The starting design is a nanobody of 120 residues, set against a YopX domain-containing protein from Gemella. Residues are numbered sequentially along each chain, without an antibody numbering scheme. All structures and effects described here come from computation, and none has been measured.

Starting nanobody: QVQLQESGGGLVQAGGSLRLSCAASGSTSSIGTMGWYRQAPGKEREQVAGIFRRGYTAYADSVKGRFTISRDNDTVYLQMNSLKPEDTAVYYCAAKTRLVSEYSKSELYWGQGTQVTVSS

Target: MLPPKIYVKDRKKVYDVECLNFDNKTVGFHDKHGFLYLFNFEEVIFMENTGFKDKNGNNIYEGDIVKCHNKYSEIRKNVMGEYYLGYRGLVEEDLWFTNTISEVVGNIFENDFKF

The binder gathers T33 from CDR1, Y37 from the framework, and A94, K96 and L108 from CDR3 around W96, a tryptophan in a target loop. Binder K96 also forms salt bridges with target E82 and D94. On one side, framework Q47 and CDR2 meet target F97 and the short helix from T98 to I101. On the other, CDR3 runs along target residues N78 to E82, making hydrogen bonds through its backbone. Each trial alters the template, meaning the best design so far, and is compared with it.

Under S104V, the first trial, the predicted interface becomes neither stronger nor weaker. This CDR3 serine hydrogen-bonds to target N78 through its backbone, and valine does the same. A main-chain bond needs no particular side chain, which probably explains why the hydroxyl can go. The starting design remains the template.

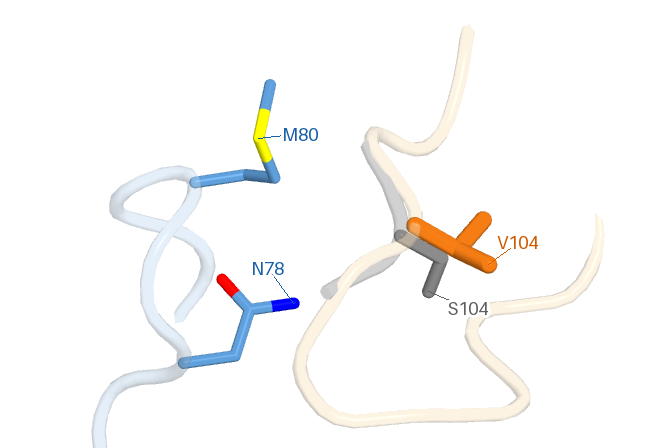
Binder change S104V beside target N78 and M80, with the old side chain gray, the new one orange and target residues blue. In every panel, a dashed line is a polar contact in that particular model; only those that persist from model to model count as bonds in the text.

Trial 2 combines R54K, K96R, Y103L and S104L, and predicted binding is weaker. In the template, binder R54 has no steady partner, K96 pairs with the target's acids, Y103 rests against target V79, and S104 bonds to target N78. The variant cannot be placed reliably, so its contacts are unknown. Arginine keeps the charge at 96 with a different reach and shape, but no single change can be blamed, and all are dropped.

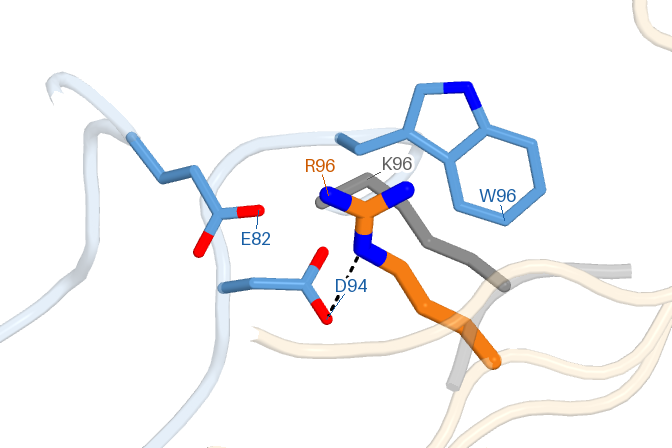
Binder change K96R with target E82, D94 and W96.

Computed for K96V alone, in trial 3: weaker binding to the target. The binder's lysine lays its hydrocarbon stem against target W96 and offers its positive tip to target E82 and D94. Valine is short and uncharged, and the variant finds no dependable position on the target. Reach and charge both seem likely to matter, so the lysine stays.

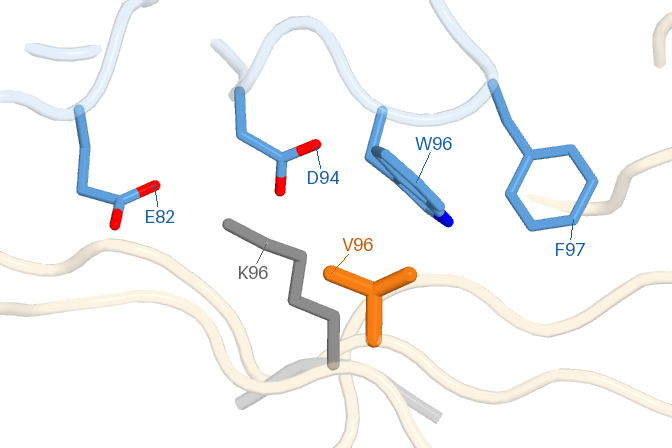
Binder change K96V with target E82, D94, W96 and F97.

Trial 4 makes F52Q in CDR2, which doesn't move predicted binding. The phenylalanine lies against target F97, T98 and I101, whereas glutamine hydrogen-bonds to T98. Binder R54 also picks up a salt bridge with target E92. The polar gains may offset the lost nonpolar contact, and the template is unchanged.

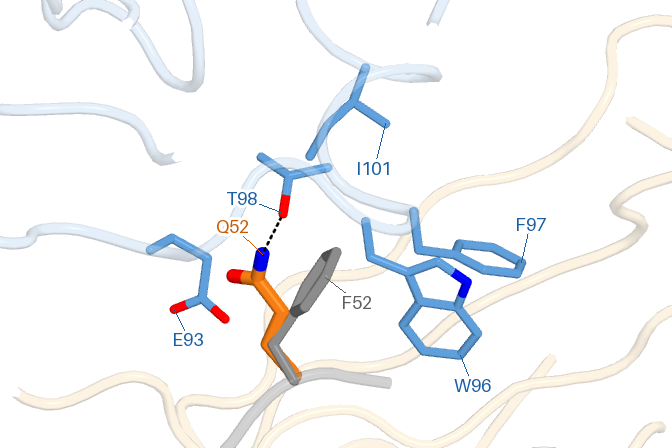
Binder change F52Q with target E93, W96, F97, T98 and I101.

With S101Q, trial 5, the binder is expected to bind just as tightly. The CDR3 serine makes a backbone hydrogen bond to target N78, while glutamine only grazes target N78 and V91. That bond appears dispensable, and the longer side chain finds no firm partner. The change is not kept.

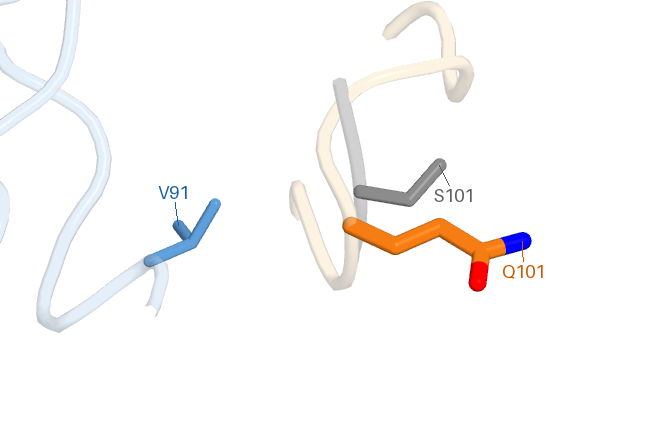
Binder change S101Q near target V91.

With T57V in place, in trial 6, the modelled binder appears to match the template. Both residues merely brush target I101 from CDR2, so swapping a hydroxyl for a methyl has little to act on. The salt bridge from binder R54 to target E92 appears again without a net benefit, and threonine stays.

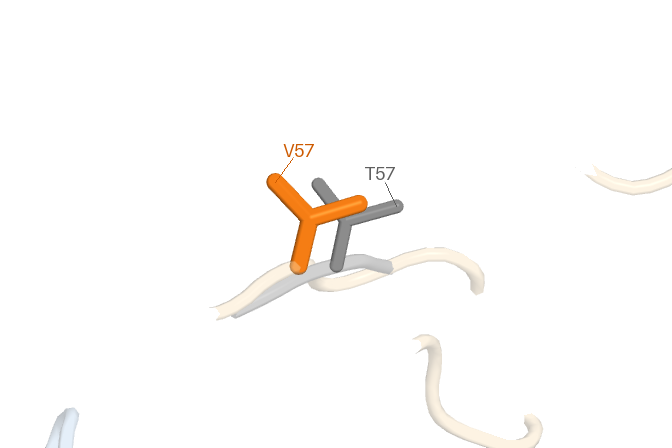
Binder change T57V, with no target residue close enough to be drawn.

Under T33I, A58L, E102D and Y103I together, trial 7, the predicted interface becomes weaker. In the template, binder T33 touches target W96, A58 touches target I101, and Y103 touches target V79. Binder E102 forms a salt bridge with target R76 and hydrogen bonds with target Y84 and the V79 backbone. The variant has no trustworthy pose, leaving it unclear whether added bulk, the shorter acid or the lost ring is responsible. The set is discarded.

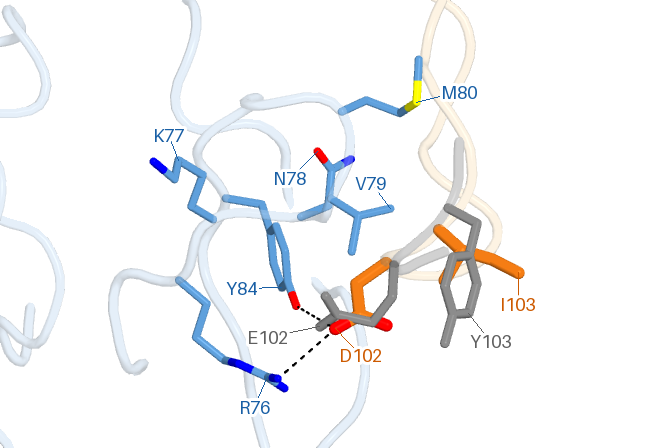
Binder changes E102D and Y103I with target R76, K77, N78, V79, M80 and Y84.

Predicted binding after M34Y, trial 8, is stronger. Neither methionine nor tyrosine makes steady contact with the target from this CDR1 position. Elsewhere, binder F52 loses touch with target I101, and binder S106 trades its backbone hydrogen bond to target E82 for simple contact. These shifts do not explain the gain. Position 34 usually faces into a nanobody's core, so the larger ring may adjust how the neighboring loops sit. The M34Y design becomes the template.

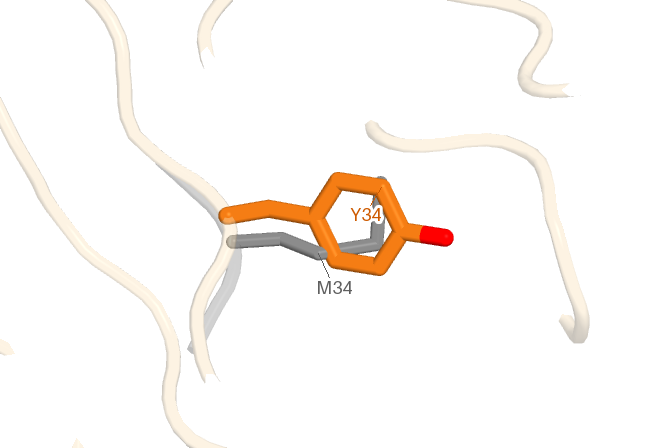
Binder change M34Y, with no target residue close enough to be drawn.

Computed for T33A, in trial 9: essentially unaltered binding. Alanine still touches target W96, suggesting that a methyl group is enough here and the threonine hydroxyl is unnecessary. Binder S106 returns to its backbone bond with target E82. The template keeps T33.

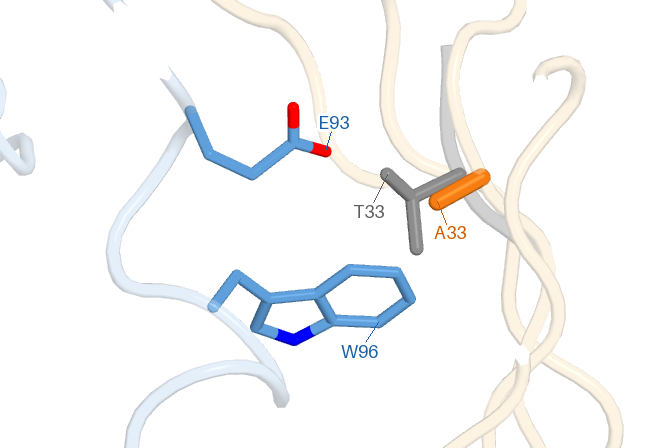
Binder change T33A with target E93 and W96.

Trial 10 brings together F52E, Y56N, A58V and K96Y, which greatly impair predicted binding. In the template, binder F52 meets target E93, F97 and T98, Y56 meets target H69, and A58 meets target I101. The variant strips the rings from CDR2, puts an acid where target E93 is close, and removes the lysine that pairs with target E82 and D94. Any of these could hurt, and with no credible pose they cannot be separated. None is retained.

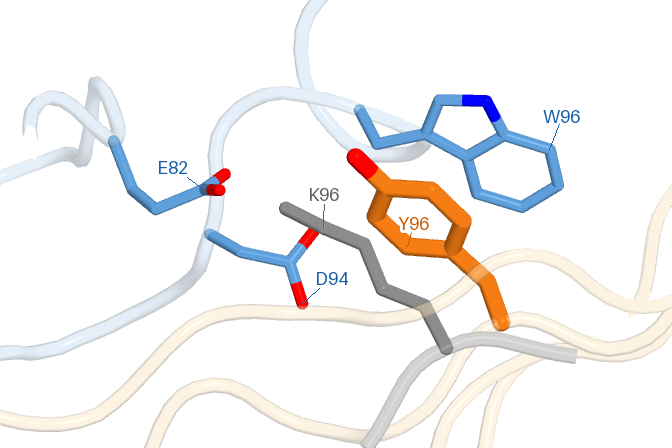
Binder change K96Y with target E82, D94 and W96.

With S106G, trial 11, the binder is expected to bind more tightly. The template's serine simply rests against target E82, whereas glycine hydrogen-bonds to it through the backbone. Binder Q47 gains contact with target T100, and binder L99 loses contact with target Y84. Glycine allows backbone angles that other residues resist, and may let CDR3 settle more comfortably against the acid. The bond alone is an incomplete explanation, since it also returned under T33A without a gain. S106G joins M34Y in the template.

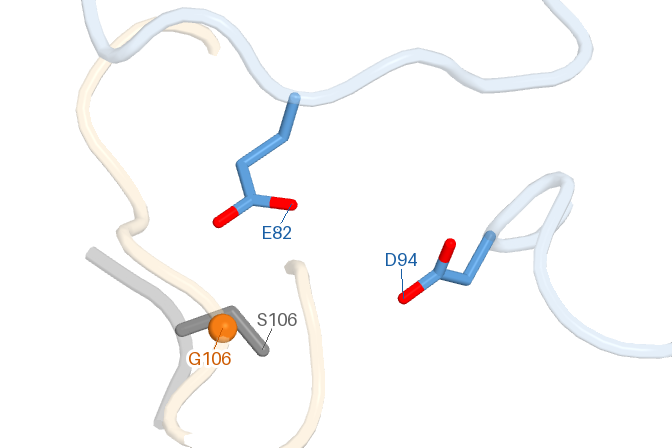
Binder change S106G with target E82 and D94.

With R54S in place, in trial 12, the binder appears to match the template in predicted binding. This CDR2 arginine has no steady target contact in the current template, and serine makes none either. Its occasional pairing with target E92 seems to contribute little. Arginine is retained.

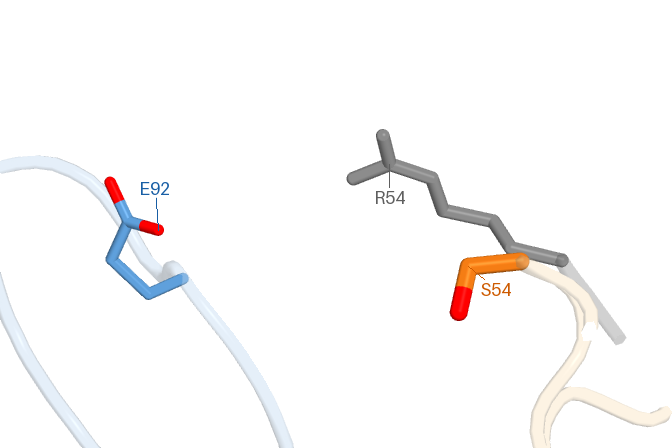
Binder change R54S near target E92.

Under T33S, trial 13, the predicted interface becomes weaker. Serine still touches target W96, but binder Q47 loses its hydrogen bond to target N99 and its contact with target T100, and binder F52 leaves target E93. Binder R54 gains salt bridges with target E92 and E93 while approaching the like charge of target K71. Since the smaller alanine was tolerated on an earlier template, size is an unlikely cause. A hydroxyl without an accompanying methyl may suit the tryptophan poorly. The change is rejected.

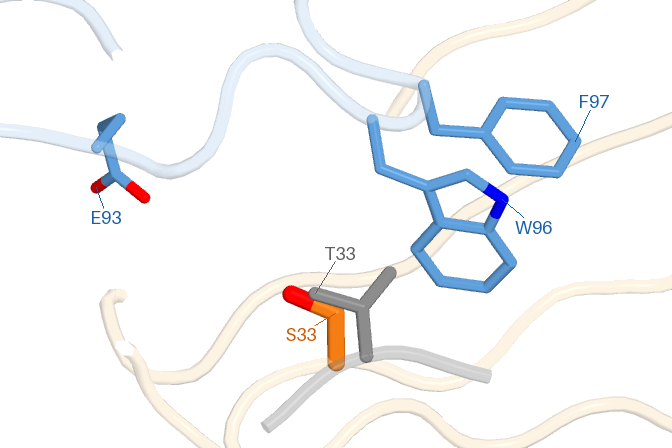
Binder change T33S with target E93, W96 and F97.

Predicted binding after E102D, trial 14, is about the same. The shorter acid gives up the salt bridge with target R76, yet still touches target N78 and hydrogen-bonds to target Y84 and the V79 backbone. The salt bridge therefore looks expendable, and this change is unlikely to account for trial 7 by itself. The template keeps glutamate.

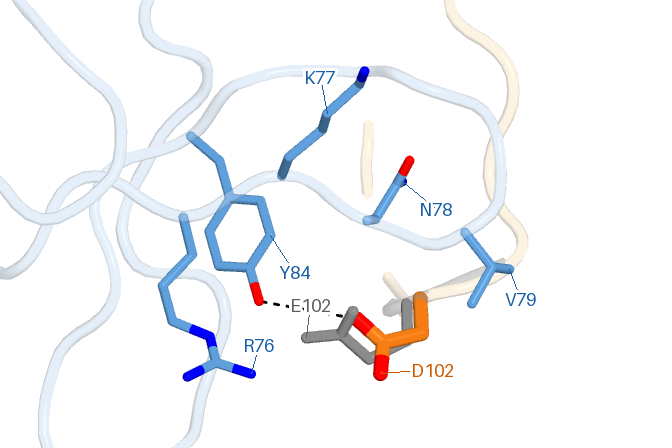
Binder change E102D with target R76, K77, N78, V79 and Y84.

Computed for R53V, A58G, V100T and S104V together, in trial 15: tighter binding. Binder position 53 has no steady target contact before or after. Glycine at 58 only skims target T100 and I101, where alanine sat against I101. Threonine at binder position 100 loses valine's faint touch on target V91, and V104 preserves the backbone bond to target N78. Elsewhere, binder R54 gains a salt bridge with target E93, and binder Q47 lets go of target T100.

Removing an arginine and a methyl group might let CDR2 sit better, but no change can be credited individually. S104V alone was neutral on the starting design, and the same R54 bridge accompanied a loss in trial 13. The whole set enters the template.

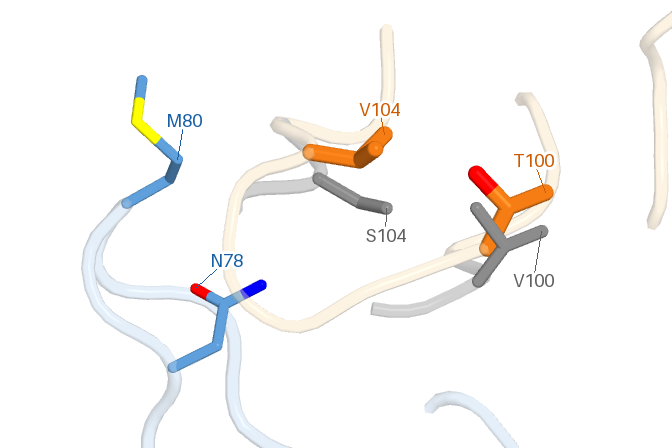
Binder changes S104V and V100T with target N78 and M80.

Trial 16 makes T33W, which severely impairs predicted binding. The new tryptophan reaches target F97 as well as W96, but binder Y37 loses its packing against both rings, and binder Q47 loses its hydrogen bond to target N99. The bulky indole probably pushes the target loop away from the framework, so contact gained at one position costs more at others. Threonine stays.

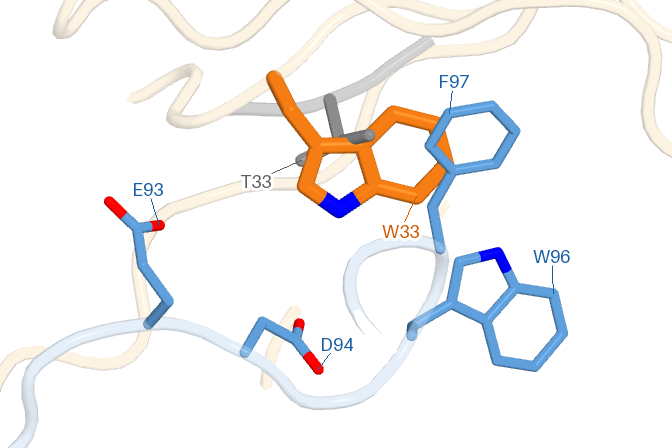
Binder change T33W with target E93, D94, W96 and F97.

With Y56F, K96L, E102Q and Y103R, trial 17, the binder is expected to bind far less tightly. The template's Y56 lies against target H69, E93 and I101 and hydrogen-bonds to E93, which requires the hydroxyl that phenylalanine lacks. The variant also removes the charges at binder positions 96 and 102 and replaces the ring beside target V79 with a cation. Its placement is too uncertain to give contacts. Losing K96 is a plausible cause in light of trial 3, though the other changes may contribute, and the set is dropped.

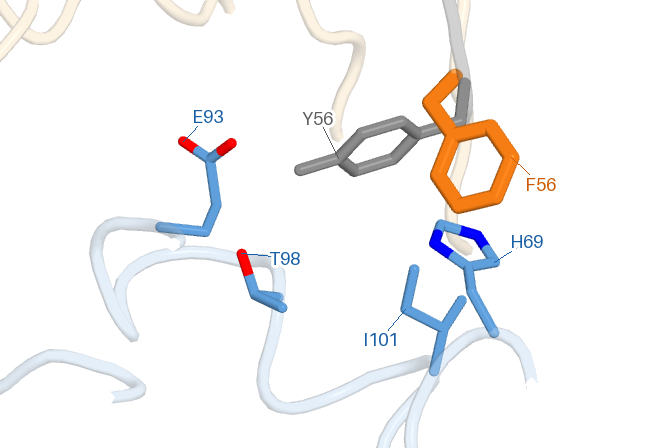
Binder change Y56F, laid onto the earlier design's pose, with target H69, E93, T98 and I101.

With T33I in place, in trial 18, the modelled binder appears to match the template. Like tryptophan, isoleucine touches both target W96 and F97, but it leaves the framework contacts intact. The site seems to accept modest nonpolar bulk without rewarding it, which also makes T33I a less likely culprit in trial 7. The change is not adopted.

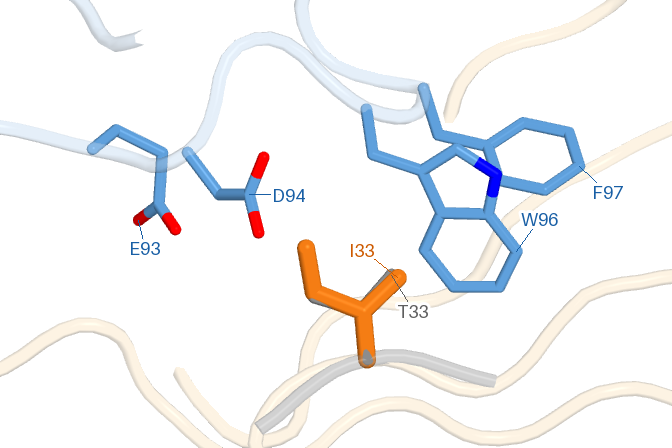
Binder change T33I with target E93, D94, W96 and F97.

Under T33S, G50A, G58Q and E102L, trial 19, the predicted interface becomes much weaker. Binder S33 touches target F97 instead of W96, and A50 presses on F97 where glycine hardly reached it. Binder Q58 bonds to the F97 backbone and meets target I101. Binder L102 keeps the backbone bond to target V79 and lies against target N78 and Y84, but cannot hydrogen-bond to Y84.

The framework contacts shift too. Binder Y37 loses its hydrogen bond to target W96, and binder Q47 trades its contact with target F97 and bond to N99 for bonds to the F97 backbone and T100. Added bulk at 50 and 58 may displace the target loop, although T33S was already unfavorable alone. The template stands.

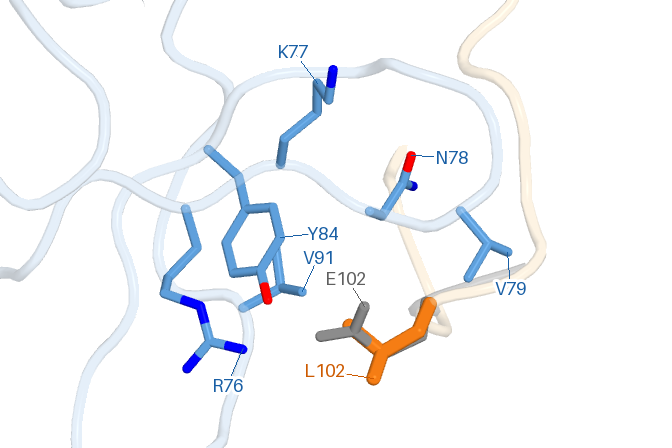
Binder change E102L with target R76, K77, N78, V79, Y84 and V91.

The best design overall is the template from trial 15, carrying M34Y, R53V, A58G, V100T, S104V and S106G. It is predicted to bind far better than the starting design, and its interface is modelled with confidence.

Final nanobody: QVQLQESGGGLVQAGGSLRLSCAASGSTSSIGTYGWYRQAPGKEREQVAGIFVRGYTGYADSVKGRFTISRDNDTVYLQMNSLKPEDTAVYYCAAKTRLTSEYVKGELYWGQGTQVTVSS

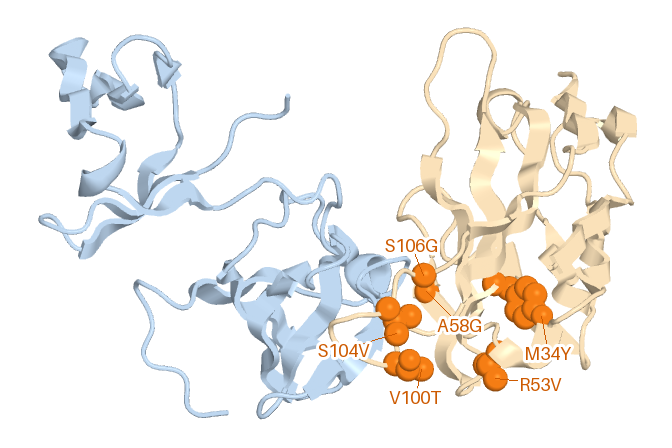
The whole final complex, with the target pale blue, the binder pale orange and side chains that differ from the start as orange spheres.

For this target, the predictions favor a binder that encloses target W96 and F97 without crowding them. Binder Y37, Q47, A94 and L108 line that site, and position 33 suits threonine, alanine or isoleucine, with serine and tryptophan to be avoided. They also favor lysine at binder position 96, spanning target W96, E82 and D94. Every variant lacking it fares worse, although only valine is tried alone.

Along target N78 to E82, the favored CDR3 bonds largely through its backbone, with glycine at 106 and latitude at 101 and 104. Position 102 accepts either acid, each able to bond to target Y84. Binder Y56 and Y103 are prudent to keep, though neither is changed in isolation. Tyrosine at 34 is favored despite making no steady contact, and the best design has glycine at both 50 and 58. Extra salt bridges at the margin bring no consistent predicted benefit, and added contacts are best avoided when they cost the framework its hold on the target's aromatic loop.